# A nanobody against a fungal Y3-like protein

The target is a glycan binding protein Y3-like domain-containing protein from the leotiomyceta fungi, and the chain used here may be a single domain of it.

Target sequence: MKTTTILATLAVVLGASIDGVTATCFRSGDIFQDKGNARWHVERACKGYDNQQGFFQGTFAAGESKYTCVQGSTTQKYDITVRNENTNAAIDLNDDDCVLRLHNEINGCDHGGDSTVSGWRFIVDPNNGIC

Starting nanobody (VHH) sequence: QVQLVESGGGSVQPGESLRLSCQASGRLSNFLSVAWYRQAPGKQRELVARITYIGKTIYGDSAWGRFTISRDNTRNTVYLQMTSLNVEDTAVYYCNGERPAPGGPYILEDYWGRGTQVTVSS

Predicted starting complex, target first:
Amino acid sequence: MKTTTILATLAVVLGASIDGVTATCFRSGDIFQDKGNARWHVERACKGYDNQQGFFQGTFAAGESKYTCVQGSTTQKYDITVRNENTNAAIDLNDDDCVLRLHNEINGCDHGGDSTVSGWRFIVDPNNGIC
Amino acid sequence: QVQLVESGGGSVQPGESLRLSCQASGRLSNFLSVAWYRQAPGKQRELVARITYIGKTIYGDSAWGRFTISRDNTRNTVYLQMTSLNVEDTAVYYCNGERPAPGGPYILEDYWGRGTQVTVSS
């Protein structure tokens, strides 16, 4: 009669819209040789490990882009970028959000991705070569 | 000091084509990516197209299927070929470059050109 229909519709629409506002996949170039390895490097970059702070942990100054190159295999590297798109404020990046958003560029894009979501830009770009 | 200089803008009629150029005063190969953005009066700046240092491309929704970005490292120039132009493409088009700051690859610096006007009107 009433309550069941509303709840299902709302959840699906909200999740899809926010995650895909400006998301785009690279349409050419290297494909990830090993998505699991790429996700593993993202987790370490976002959360750190073994008393090492993750590269993307902490506060991004207004408009700041942080970039790192990670050697994924003997022939493939990952160019990874995170930018705080707010040009007026320094913002702390939550570790779990960092992981989620960078993982989306891997899971959703065989050639890597470059997405803007909720005032942040996230890039994971597999390329042939060495760092 | 690196500068990005746009050219090729102008007035055209709907359905016509234009090619924009963005020339870097330094080495284009030092940029991780170069992009075209546009801003129409009263609107937010939006991505039109981006090309990375090895030639991978991303296009904004407004450009999909009509515009092509390319780069020529020997001329230090990035091009935007625009076809099937319509009135809604009227805007100032800006060249943007991102490259690592001197002294390390960990922070990117943004460079912006002054823009070139594209006007599509009948």

The site combines strands and loops. The target's strands contribute E64 to Y67, K77, D79, R83, D114, R121 and D125 to N128, among others, and its loops contribute T24 to D30, F55 and H111. Numbering is sequential along each chain and follows no antibody scheme.

All structures and binding changes described here are computed predictions, not measurements. Each variant is made from the best design so far, called the reference, and compared with it. The first reference is the starting nanobody, which has no reliably predicted position on the target.

## The binder's CDR2 and CDR3 loops

A change is made to the binder: I58→E, in CDR2. The predicted outcome for binding is a decline. A branched hydrocarbon gives way to a carboxylate, but neither design docks convincingly, so no contact can explain the result. The starting nanobody remains the reference.

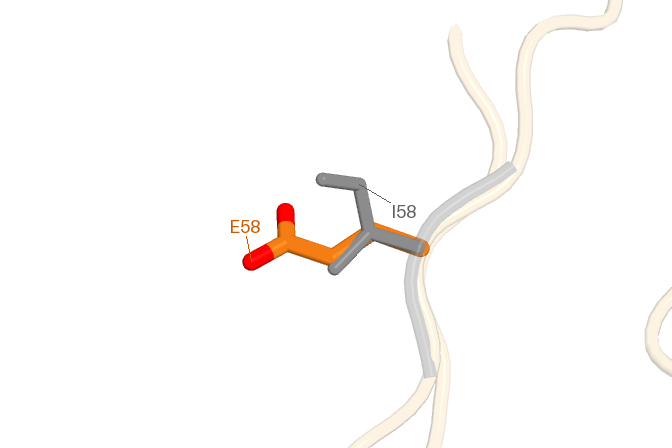
I58→E, with the old binder laid onto the new pose, the old side chain gray and the new one orange; target residues, blue in close-ups, are too distant to be drawn here. The close-ups each come from a single predicted structure, whose polar contacts are dashed; only those that persist from model to model count as bonds in the text.

In the variant combining I58→M with the CDR3 changes G104→I and L108→R, predicted recognition of the target is poorer. Its placement is again uncertain, and the loss cannot be assigned to any one change. The reference stays as it is.

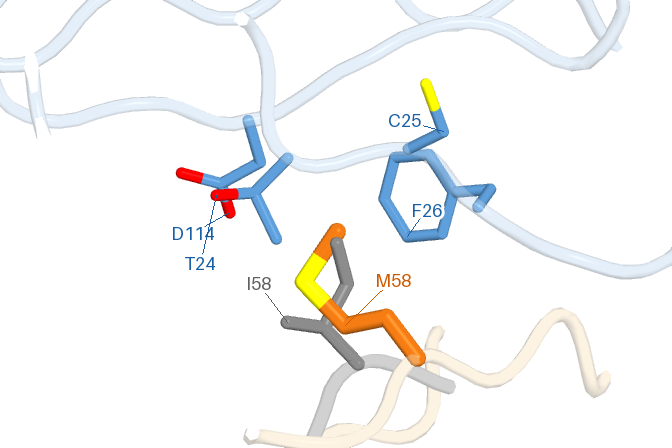
I58→M, with target T24, C25, F26 and D114.

The binder with I58→M and the CDR3 changes P100→L and Y106→N is predicted to outbind the reference. A defined complex now appears. Binder M58 lies against target T24, C25, F26 and D114, where its flexible, nonpolar chain can plausibly follow an uneven surface. Binder L100 rests on target Y67. Binder N106 meets target F55 and Y67 and hydrogen-bonds to the Y67 backbone through both its main chain and its side-chain amide, a useful combination along a strand. The three changes share the credit, and all pass into the new reference.

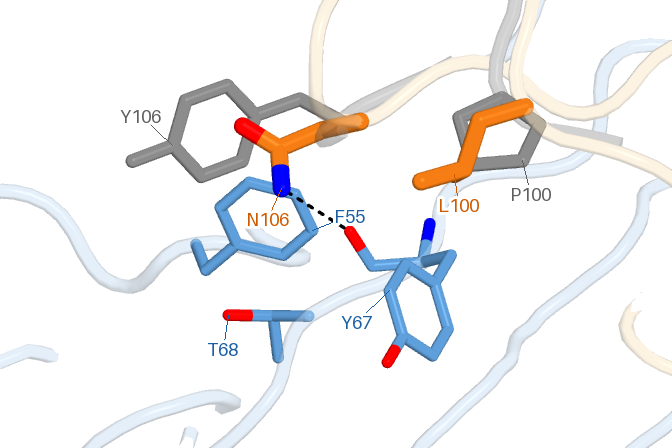
Y106→N and P100→L, with target F55, Y67 and T68.

## The CDR2 face

For I54→K in the binder's CDR2, the predicted verdict is greatly improved binding. The isoleucine only leans on target N127. Lysine keeps that contact and adds a hydrogen bond to the backbone of target N128. The likely advantage is that lysine offers both a hydrocarbon stem for packing and a terminal donor for a backbone carbonyl. This variant becomes the reference.

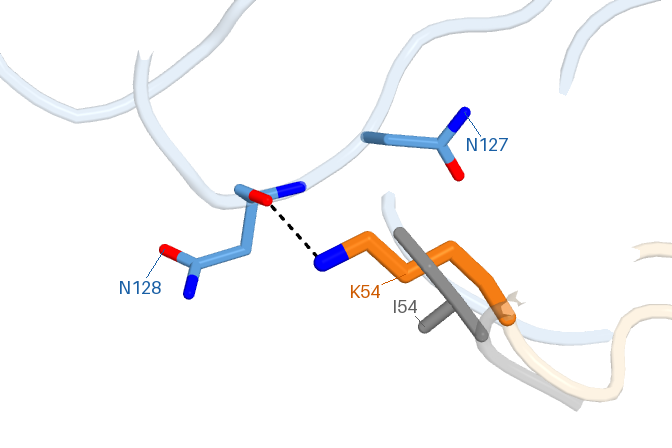
I54→K, with target N127 and N128.

Three changes are made to the binder's CDR2: K54→S, M58→Y and Y59→H. The computed outcome is a steep decline, and the complex is no longer well defined. Serine is probably too short to reproduce the lysine's bond to target N128, and a rigid tyrosine ring may fit poorly where methionine lies against target T24 to F26. Binder Y59 only grazes target T24 in the reference. These effects cannot be separated, and the variant is dropped.

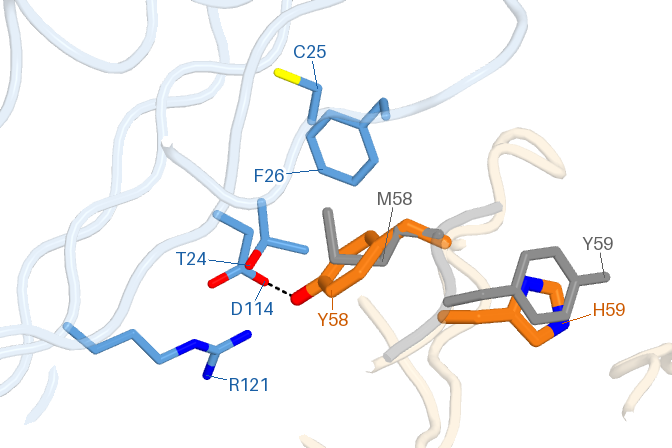
M58→Y and Y59→H, with target T24, C25, F26, D114 and R121.

In the variant with L32→M in CDR1 and R50→E and M58→F in CDR2, modelled recognition is far poorer, and no dependable pose remains. In the reference, binder L32 touches target Y67, while binder R50 forms a salt bridge with target D114 despite the nearby positive charge of target R121. Glutamate might suit R121, but it would set one acid against another at D114. The ring at position 58 and the altered shape at 32 are also possible causes. None of the changes is kept.

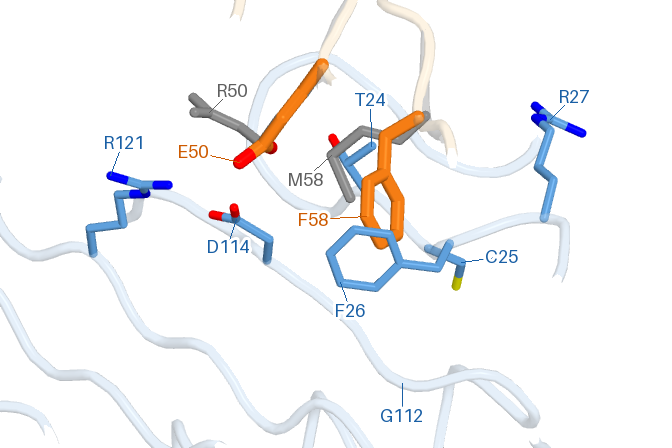
M58→F and R50→E, with the variant laid onto the earlier design's pose, among target residues including F26, D114 and R121.

## CDR3 and binder position 54

The binder with I107→V, in CDR3, roughly matches the reference in predicted binding. Isoleucine only brushes target E64 and S65, and the shorter valine still brushes S65. Removing a carbon from so light a contact apparently costs little. The reference keeps I107.

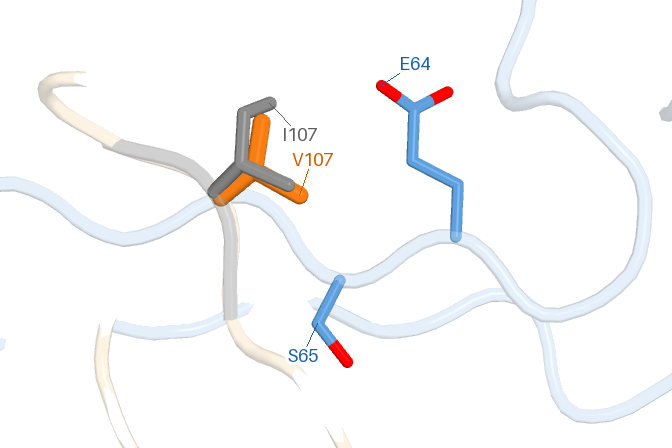
I107→V, with target E64 and S65.

For G104→I alone in the binder's CDR3, the computed verdict is improved binding. Neither residue makes a lasting contact with the target, so direct packing does not explain the gain. Nearby, binder I107 settles against target E64, while binder L108 gives up its packing on target S65. Replacing a flexible glycine with a branched residue may restrict the loop to a more suitable shape. The change, earlier part of a losing combination, joins the reference.

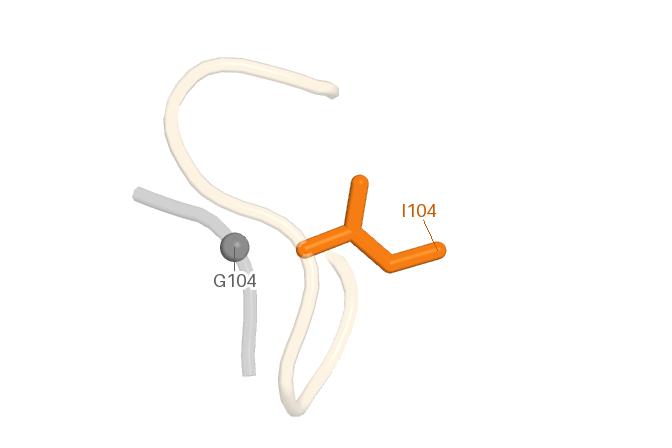
G104→I, with no target residue near enough to be drawn.

The binder next receives K54→N, and predicted binding declines. Asparagine hydrogen-bonds to target N127, but the lysine's packing there and its bond to the target N128 backbone are gone. Neighbouring binder Y53 also stops packing against target D79. Polarity alone therefore seems insufficient at this position, and reach probably matters. K54 is retained.

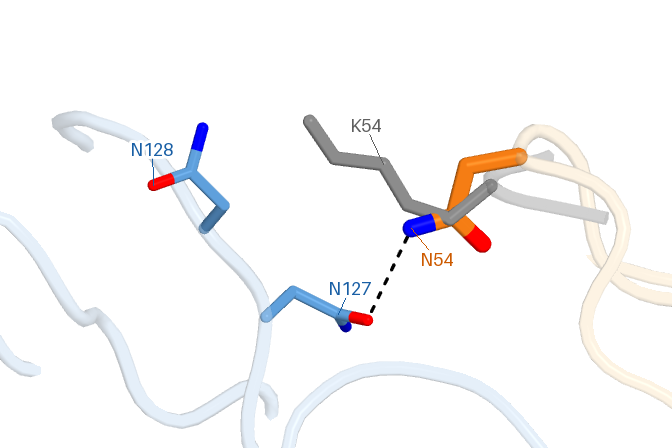
K54→N, with target N127 and N128.

In the variant with K54→S and the CDR3 changes N106→L and D110→E, recognition is predicted to be much poorer. Serine, like asparagine, bonds to target N127 and misses N128, and binder Y53 loses its hydrogen bond to target K77. Binder L106 packs against target F55 and Y67 and keeps the main-chain pairing, but has no amide to offer the Y67 backbone. Binder E110 preserves the salt bridge with target R83, and binder L108 regains packing on target S65. The lost hydrogen bonds plausibly outweigh the added packing, although no change is isolated. The reference stands.

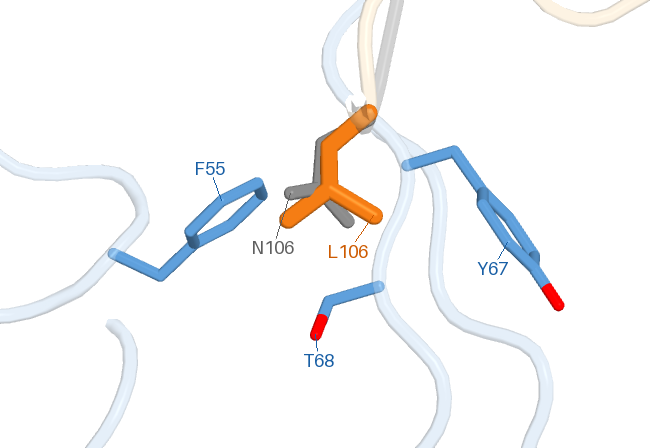
N106→L, with target F55, Y67 and T68.

## Around target Y67 and F26

The binder with L32→V in CDR1, T52→L in CDR2 and L100→Y in CDR3 is predicted to underperform the reference by a wide margin. It can no longer be placed reliably. In the reference, binder L32 and L100 both lie against target Y67, and binder T52 against target F26. Shortening one side chain and enlarging the other two may spoil the fit around these rings. The variant is set aside.

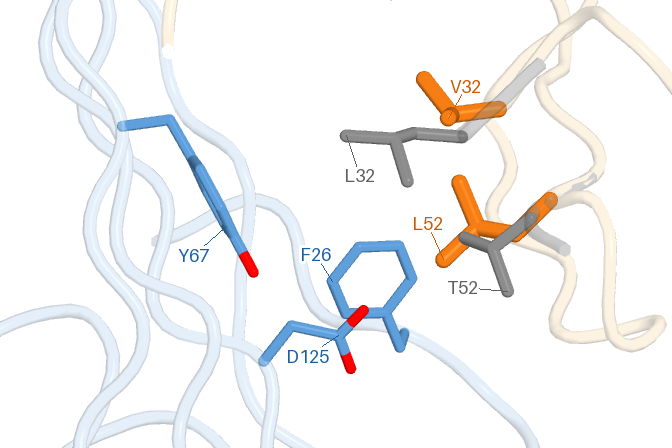
T52→L and L32→V, with target F26, Y67 and D125.

For G55→L in the binder's CDR2, together with I107→T and L108→I in CDR3, the predicted verdict is essentially steady binding. Position 55 skims target S28 with either residue. Binder T107 loses the packing on target E64 and only just reaches S65. Binder I108 lacks the leucine's main-chain hydrogen bond to target S65, but packs against that residue and stays on Y67. These positions seem to tolerate some variation, though gains and losses could be cancelling. The reference is unchanged.

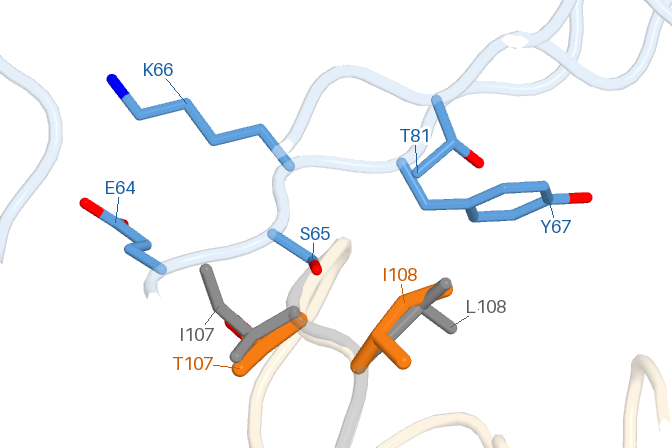
L108→I and I107→T, with target E64 to Y67 and T81.

A single change is made to the binder's CDR3: L108→D. The modelled outcome is a large decline in binding. Aspartate loses both the packing on target Y67 and the main-chain bond to target S65, making only glancing contact with target G63 and R83. The pose shifts, and binder N106 loses its hold on target F55 and Y67. Binder P102 and G103 now meet target Y67, and binder L100 meets target S65, without making up the loss. Since the I108 variant also lacks the S65 bond yet holds steady, the likelier cause is a charge replacing a hydrophobic side chain. L108 stays.

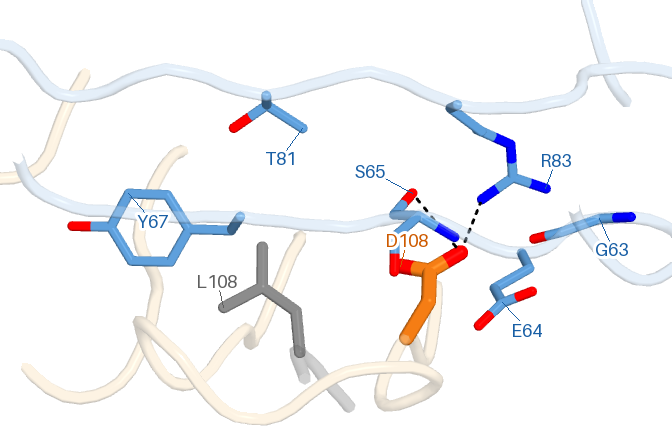
L108→D, with target G63, E64, S65, Y67, T81 and R83.

In the L32→E variant, a CDR1 change, computed recognition is far poorer. Leucine sits against target Y67, whereas glutamate finds no stable partner. Binder Y53 also loses its packing on target D79, although binder L108 gains contact with target T81. A carboxylate is costly to remove from water, and the tyrosine ring probably offers little in return. The reference keeps L32.

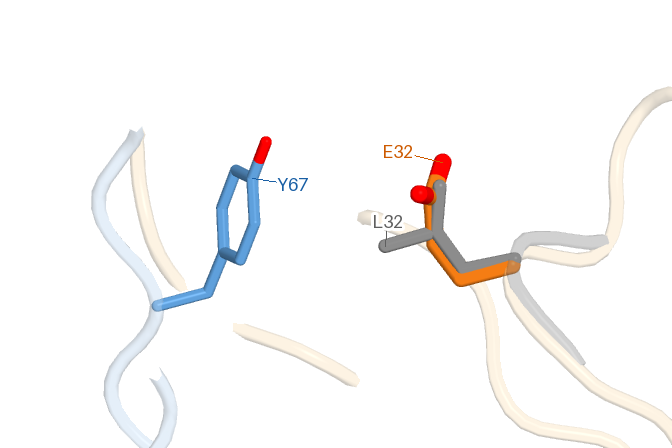
L32→E, with target Y67.

The binder with R50→W, in CDR2, falls far short of the reference in predicted binding. Tryptophan packs against target F26, D114 and I123 and removes the like-charge approach to target R121. However, it forfeits the salt bridge with D114, and the main chain of binder T57 loses its hydrogen bonds to target R27 and S28. The bulky ring may displace CDR2 as well as removing a useful charge. The earlier variant containing R50→E also lacks that positive charge. R50 is retained.

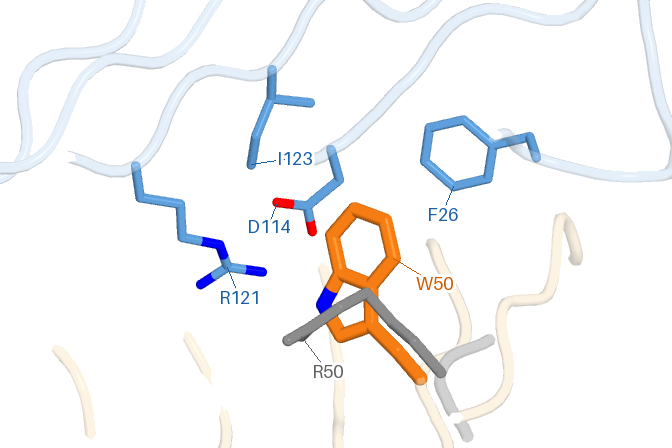
R50→W, with target F26, D114, R121 and I123.

## The interface as a whole

The best design carries I54→K, I58→M, P100→L, G104→I and Y106→N. It is predicted to bind far better than the starting nanobody, and its interface is modelled with confidence.

Final sequence: QVQLVESGGGSVQPGESLRLSCQASGRLSNFLSVAWYRQAPGKQRELVARITYKGKTMYGDSAWGRFTISRDNTRNTVYLQMTSLNVEDTAVYYCNGERLAPGIPNILEDYWGRGTQVTVSS

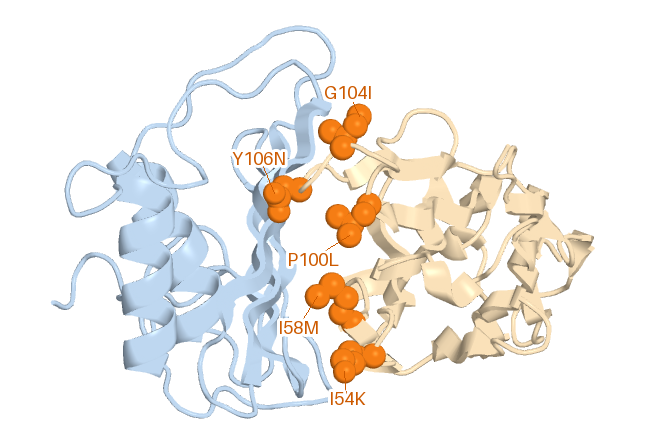
The final complex, with the target pale blue, the binder pale orange and the side chains that differ from the start as orange spheres.

Around target Y67, the predictions favor aliphatic side chains: leucine at binder positions 32, 100 and 108, with isoleucine apparently acceptable at 108. The best design also bonds to the Y67 backbone through asparagine at 106 and pairs an acid at 110 with target R83. Isoleucine is preferred to glycine at 104, probably for loop shape, while positions 55 and 107 appear more permissive.

In CDR2, the predictions favor arginine at 50 facing target D114 and the long donor lysine at 54 reaching the target N128 backbone. Methionine at 58 appears to suit the surface around target F26, though it is never tested alone. Further support comes from binder residues that are never varied: Y53 with target K77 and D79, K56 with target D125, T57 with the target R27 backbone, and E98 with target R121.

The predictions argue against acids at binder positions 32, 58 and 108, short polar residues at 54 and tryptophan at 50. More tentatively, because the evidence comes from combined changes, they disfavor an acid at 50, aromatic rings at 58 and 100, and loss of the amide at 106.